# Designing a minibinder against DsbD, edit by edit

A tryptophan sits on a loop just ahead of the paired cysteines of our target, the archaeal thiol:disulfide interchange protein DsbD. Its broad ring is the landmark of the site where a 63-residue minibinder is placed. Every structure and every change in binding described here comes from computation, and none from measurement.

The target sequence is MAGKESEMELTGEEFNEIINNSHKLVVVDFFAEWCMPCLMISPIIEELAETMKEVKFVKLNVDDNSDLAEKYRVSNIPCLIIFKSGKEASRIVGAHSAEAIEVKIQEQLKN

The starting binder is EFIIEPYLIRPRRYIDDLGEPYIEYSIYYPDDPDEPIISVVFPDSPDSLEQLRRSLARREARR

Backbone model:
Amino acid sequence: MAGKESEMELTGEEFNEIINNSHKLVVVDFFAEWCMPCLMISPIIEELAETMKEVKFVKLNVDDNSDLAEKYRVSNIPCLIIFKSGKEASRIVGAHSAEAIEVKIQEQLKN
Amino acid sequence: EFIIEPYLIRPRRYIDDLGEPYIEYSIYYPDDPDEPIISVVFPDSPDSLEQLRRSLARREARR
């Protein structure tokens, strides 16, 4: 059975490649599989990925990538980090609504 | 603060930059109470504590 989460979920190497090479805004969902509010936000991220094609949405498991979680100072989950041109532009902590997340992303798309 | 064995939990309520109320649970091992393992952030609702308990049970099951 193919998991939809695994299609968006990156390895640490894939994460570094995407962040450094993407021409799109990249939104990274930092999560842990045991984290209930992270599970709440997952279908919202899938929905936004379908509607906001100009944005790249990916997921990174903090239990498998503790070095990256530390590098970006991700100490609270769920955490969405919006990357623009390889650099952190904004972050959203906690399980927010699709509308709230979209507003934050639109702000970064406007420059 | 309180215990959900084997963890020490420190709750903190706040209003985020979007005006929504949240509760953050910082999770510690009891023998290292100065550095949290991680914090988990829920909407501030009555069922957040039960959801935390379920989350930690899932974490223990995966160890």
């Amino acid at each position: 059975m193919a998991g939809k989460e695994s299609e968006m979920e990156l390895t640490g190497e894939e994460f570094n490649e995407i962040i450094n090479n993407s021409h799109k805004l990249v939104v990274v969902d930092f999560f842990a599989e045991w984290c209930m509010p992270c599970l709440m936000i997952s279908p919202i991220i899938e929905e936004l990925a379908e509607t906001m094609k100009e944005v790249k949405f990916v997921k990174l498991n903090v239990d498998d990538n503790s070095d990256l979680a530390e590098k970006y100072r991700v100490s609270n989950i769920p955490c969405l980090i919006i990357f623009k041109s390889g650099k952190e532009a904004s972050r959203i902590v906690g399980a927010h609504s699709a509308e709230a997340i979209e507003v934050k992303i639109q702000e970064q798309l406007k420059n | 603060e309180f215990i959900i064995e084997p963890y020490l939990i420190r709750p903190r309520r706040y209003i985020d930059d979007l005006g929504e109320p949240y509760i953050e649970y910082s999770i510690y091992y009891p023998d290292d109470p100065d550095e949290p393992i991680i914090s988990v952030v829920f909407p501030d609702s009555p069922d957040s504590l039960e959801q935390l308990r379920r989350s930690l049970a899932r974490r223990e099951a995966r160890r």

In the starting model, the binder's fourth strand pairs with the backbone of target S75 and I77, while its helix lies against target W34 and M36. Each trial edits the binder and is compared with the template, the best design up to that point.

## D to S at position 16

Binder D16, on the second strand, hydrogen-bonds to target H96, so what happens with serine instead? The edit is computed to be neutral, and the template stays. Serine only grazes that histidine, and binder D17 loses its salt bridge to target K104. A new contact between binder Y22 and target A95 may compensate.

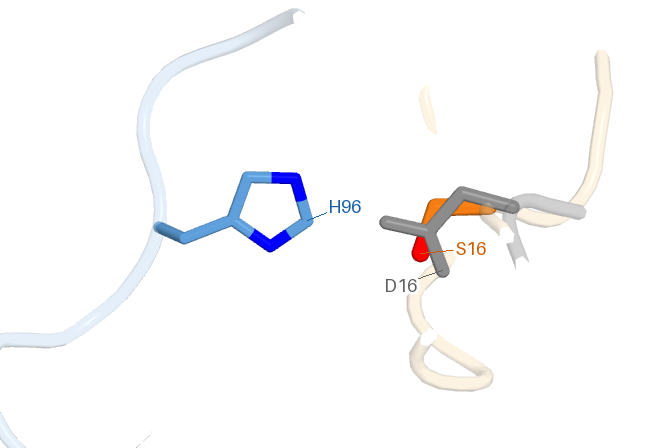
D to S at position 16 beside target H96, with the old side chain gray, the new one orange and the target blue. Throughout, dashed lines are the polar contacts of just the one model drawn; only those that persist from model to model count as bonds in the text.

## S to Y at position 39 and R to Y at position 58

Binder S39 pairs with target S75 and I77 and touches N76, while R58 on the binder helix rests on target W34. How do two tyrosines fare? The pair is computed to be unfavorable and is dropped. The strand pairing survives and the rings add contacts with target S75 and E33, but binder R62 stops packing against E33. Crowding is possible, though neither edit can be singled out.

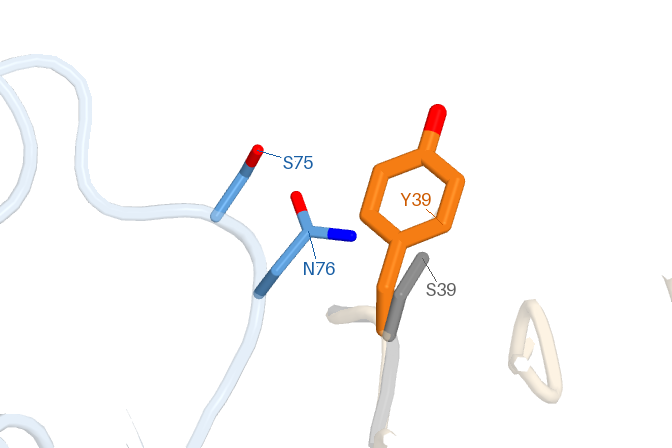
S to Y at position 39, with target S75 and N76.

## S to Y at position 55

S55, on the binder helix, touches target W34 and hydrogen-bonds to the backbone of W34 and M36. What does tyrosine do here? It is computed to be strongly unfavorable, so serine stays. The model cannot place this variant reliably, leaving its contacts unknown. A large ring probably does not fit where the helix comes so close to the target backbone.

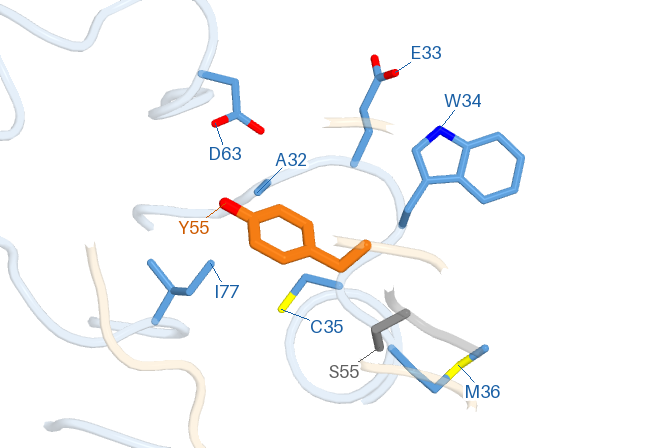
S to Y at position 55, among target residues including W34, C35 and M36.

## P to K at position 36

What comes of putting lysine in place of binder P36, a loop residue with no lasting target contact? This edit is computed to be favorable and enters the template. The lysine brushes target S75 and N76, and binder I38 now reaches S75 too. Removing proline may let the loop settle closer to the target.

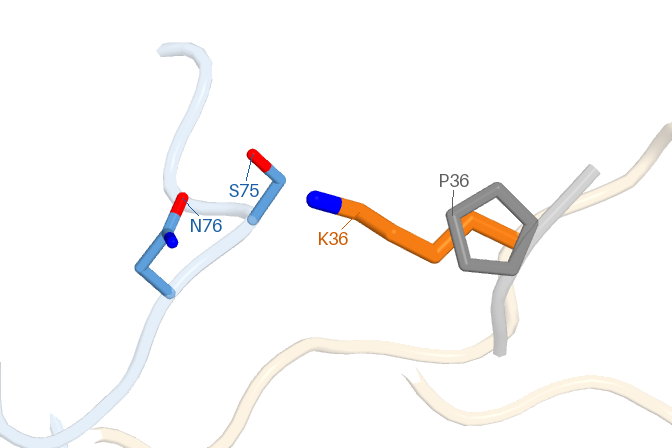
P to K at position 36, with target S75 and N76.

## P to T at position 43

Binder P43, on the fourth strand, lies against target M40. Does threonine change anything? The result is computed to be about even, and proline remains. Threonine gives up the methionine for a faint touch on target A95, suggesting that this particular contact is dispensable.

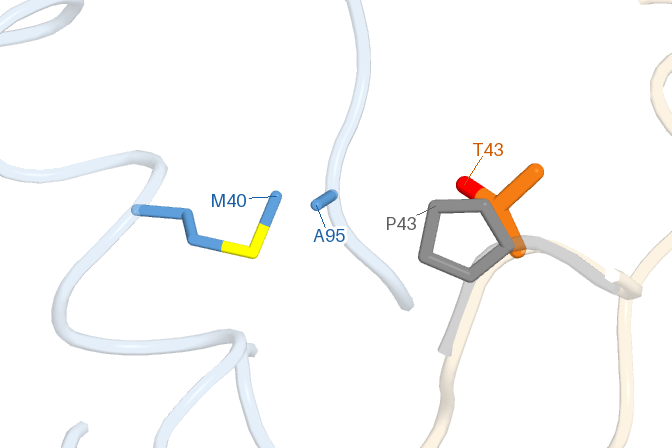
P to T at position 43, with target M40 and A95.

## Y to F at position 14

Y14, on the binder's second strand, just reaches target V93. What if it loses its hydroxyl? The edit is computed to be neutral and is not kept. Phenylalanine makes no persistent contact. Binder K36 gains a hydrogen bond to target S75 while binder Y22 loses one to the backbone of target A95, and the two may cancel.

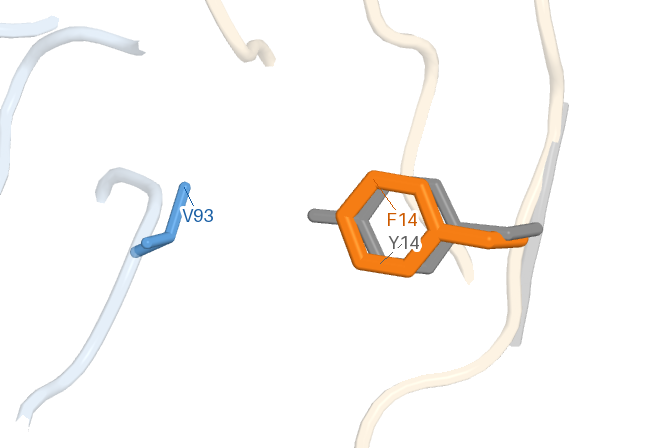
Y to F at position 14, with target V93.

## F to V at position 42 and D to E at position 47

Binder F42, on the fourth strand, meets target P37, while binder D47, in the helix, has no steady partner. How do valine and glutamate compare? Together they are computed to be favorable, and both join the template.

Valine still meets target P37, and glutamate stays off the interface. Binder V41 gains a backbone hydrogen bond with target A95, binder K36 bonds to target N76, and binder R58 reaches target M36, although binder S55 loses its bond to target W34. Valine suits strands and may help extend the pairing, but neither edit is tested alone.

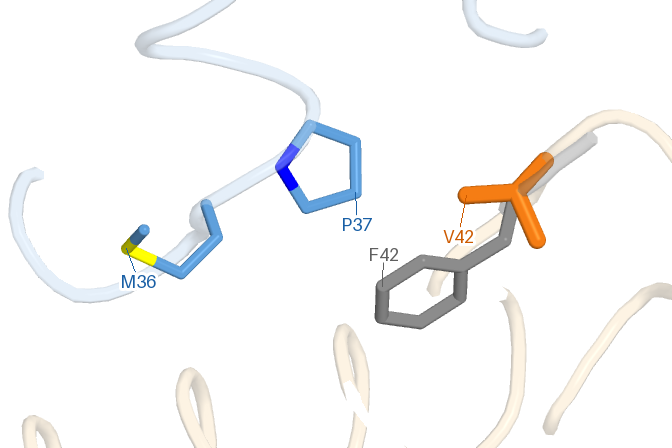
F to V at position 42, with target M36 and P37.

## V to Y at position 40 and R to W at position 62

V40 on the binder's fourth strand nestles against target W34 and P37, and R62 on its helix forms a salt bridge with target E33. What follows when both turn aromatic? The combination is computed to be strongly unfavorable and is discarded. Tyrosine keeps target P37 but loses W34, while tryptophan touches target D63 and cannot form the salt bridge. Either loss could contribute.

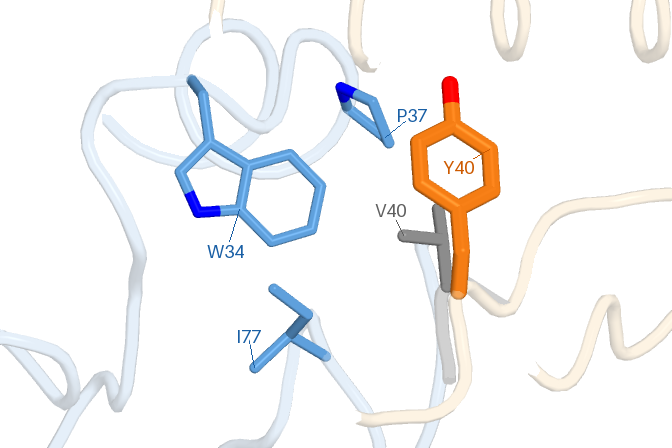
V to Y at position 40, with target W34, P37 and I77.

## R to I at position 54

In the template, R54 on the binder helix only skims target M36. Does isoleucine make a difference? Its effect is computed to be negligible, so arginine stays. Isoleucine sits more fully against the methionine, but an added nonpolar contact evidently does not guarantee better predicted binding.

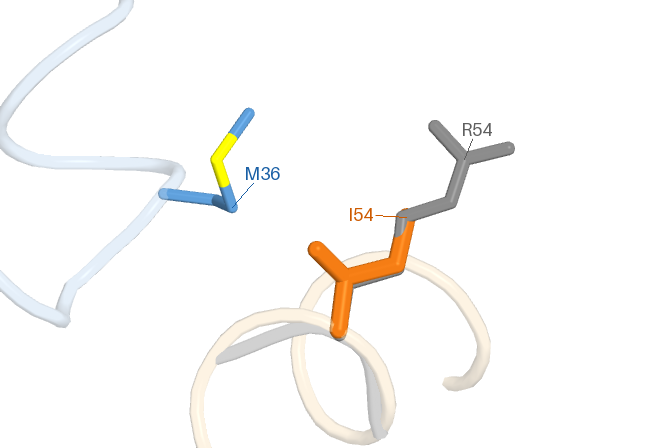
R to I at position 54, with target M36.

## V to L at position 41

Binder V41, on the fourth strand, touches target N76, V93 and G94 and pairs with the backbone of I77 and A95. What does one more carbon do? Leucine is computed to be strongly unfavorable, and the template stands. It keeps the same packing partners but loses the bond to target A95. Binder Y22 also parts from target H96, and binder V42 from target P37. The longer side chain probably props the strand away from the target.

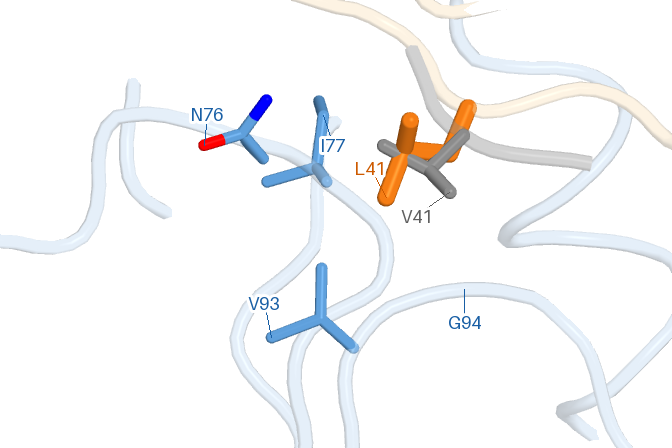
V to L at position 41, with target N76, I77, V93 and G94.

## S to T at position 55

Binder S55 now touches target W34 and bonds to the backbone of M36. How does threonine serve at this helix position? It is computed to be unfavorable and is set aside. Both contacts persist and binder R62 reaches target W34, but binder V41 loses its backbone bond to target A95. As with tyrosine, space seems to be the limit, and even a methyl group may shift the binder.

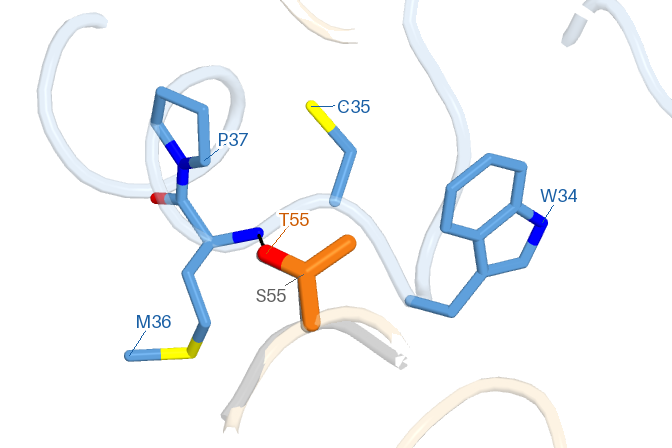
S to T at position 55, with target W34, C35, M36 and P37.

## D to Q at position 17 and R to I at position 59

Binder D17 forms a salt bridge from its loop to target K104, and R59 on the binder helix lies against target W34. What if both charges go? The outcome is computed to be strongly unfavorable, and neither edit is kept. Glutamine scarcely reaches the lysine. Isoleucine still touches the tryptophan, but binder R62 no longer packs against target E33. The broken salt bridge may contribute, though it also disappears in the neutral trial at position 16.

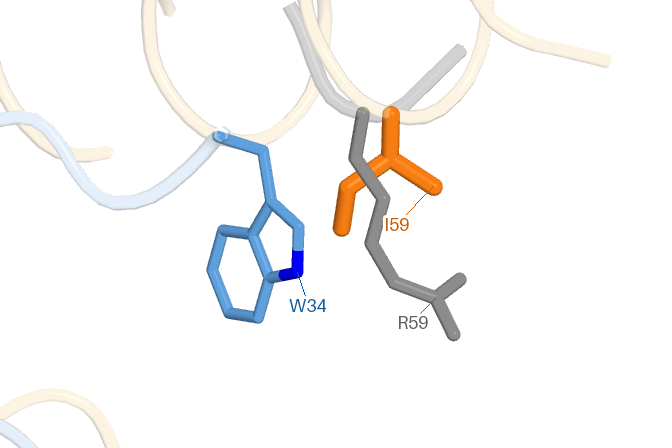
R to I at position 59, with target W34.

## I to V at position 27 and R to Y at position 59

I27 on the binder's third strand grazes target W34, the ring that binder R59 leans on. Where do valine and tyrosine lead? This pair is computed to be strongly unfavorable, leaving the template unchanged. Valine loses touch with the target, tyrosine stays on the ring, and binder R62 again loses its packing against target E33. Both trials replacing R59 share that loss, which hints that arginine helps position the helix end, though each includes a second edit.

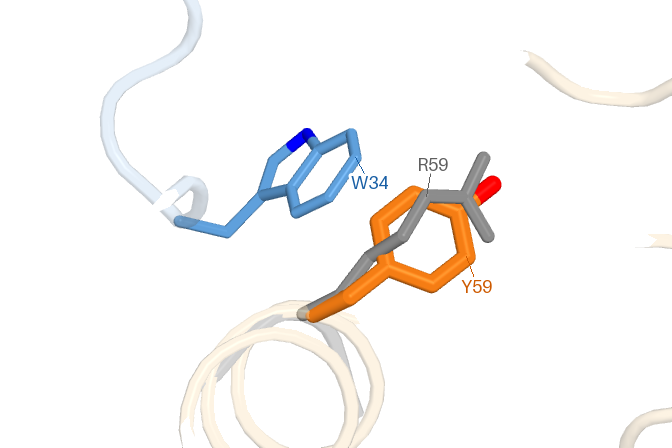
R to Y at position 59, with target W34.

## V to D at position 40

What happens when binder V40, lying against target W34 and P37, becomes aspartate? The edit is computed to be strongly unfavorable, so valine remains. Aspartate keeps the proline but loses the tryptophan, and new packing by binder I27 and R54 does not make up for it. A charge is probably costly on this nonpolar patch, where it would have to shed water.

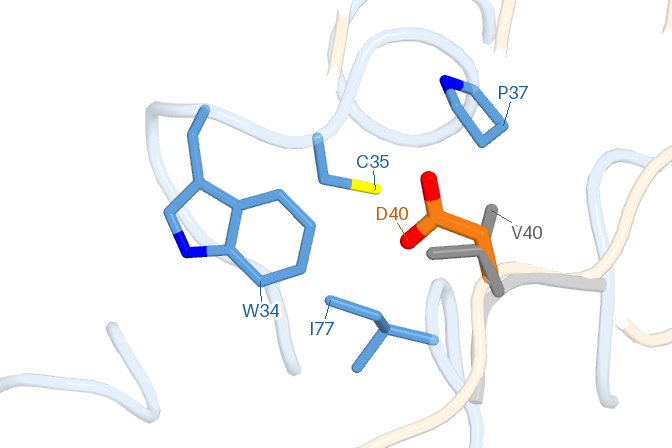
V to D at position 40, with target W34, C35, P37 and I77.

## K to H at position 36 and V to W at position 41

Binder K36 hydrogen-bonds to target N76 and the backbone of S75, while binder V41 pairs with target I77 and A95 beside V93 and G94. How do histidine and tryptophan do? They are computed to be strongly unfavorable and are dropped. Histidine touches target S75 without either bond. Tryptophan gains a bond to target N76 but loses G94 and the A95 pairing, and binder Y22 loses its bond to target H96. The resemblance to leucine suggests excess bulk at position 41, although histidine may share the blame.

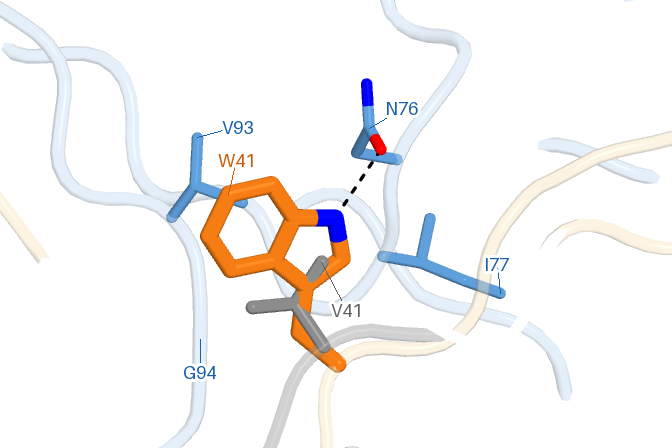
V to W at position 41, with target N76, I77, V93 and G94.

## Y to M at position 22 and Q to L at position 51

Y22 on the binder's third strand touches and hydrogen-bonds to target H96, while Q51 on its helix lightly contacts target M36, P37 and M40. What do two nonpolar replacements bring? The pair is computed to be favorable and is carried into the template. Methionine lies against target G94 and H96 without the hydrogen bond, and leucine settles on target M40. Binder L18 gains contacts with target H96 and K104, and binder P43 with target A95. Closer nonpolar packing is a plausible reason, but the credit cannot be divided.

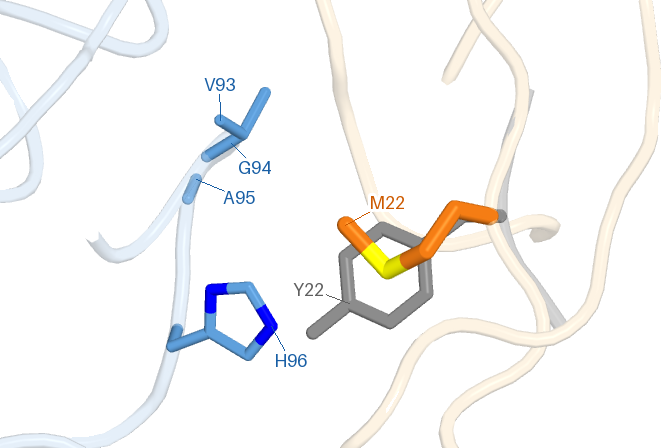
Y to M at position 22, with target V93, G94, A95 and H96.

## The final design and what the target wants

The best design overall is EFIIEPYLIRPRRYIDDLGEPMIEYSIYYPDDPDEKIISVVVPDSPESLELLRRSLARREARR

It carries P to K at position 36, F to V at position 42, D to E at position 47, Y to M at position 22 and Q to L at position 51. Against the start, this set is computed to be strongly favorable, and the interface is predicted with confidence.

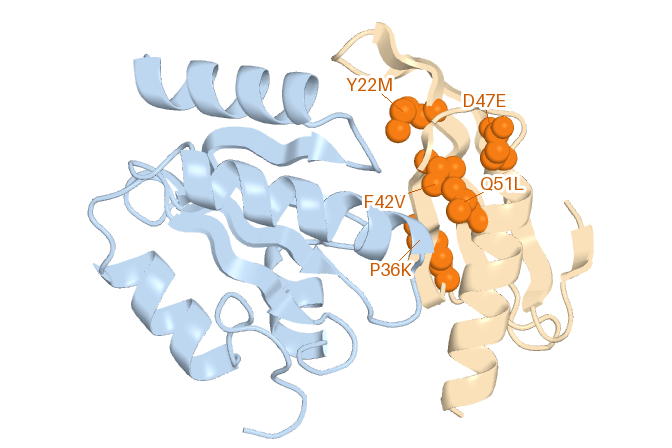
The final complex, with the target pale blue, the binder pale orange and the side chains that differ from the start as orange spheres.

The predictions favor a binder strand that pairs with the backbone of target S75, I77 and A95 through binder positions 39 and 41. Compact nonpolar side chains suit its center, with valine at 40 against target W34 and P37, and valine at 41 against target V93 and G94. On the helix, they favor a small serine at 55 bonding to the target backbone, and appear to prefer arginines at 59 and 62 for target W34 and E33.

Around this core, the predictions favor lysine over proline at binder position 36. On the evidence of paired edits, they also favor methionine at 22, valine at 42 and leucine at 51, facing target H96, P37 and M40 respectively. They argue against added bulk at binder positions 41 and 55 and a negative charge at 40, and, less certainly, against aromatic rings at 39, 40, 58, 59 and 62.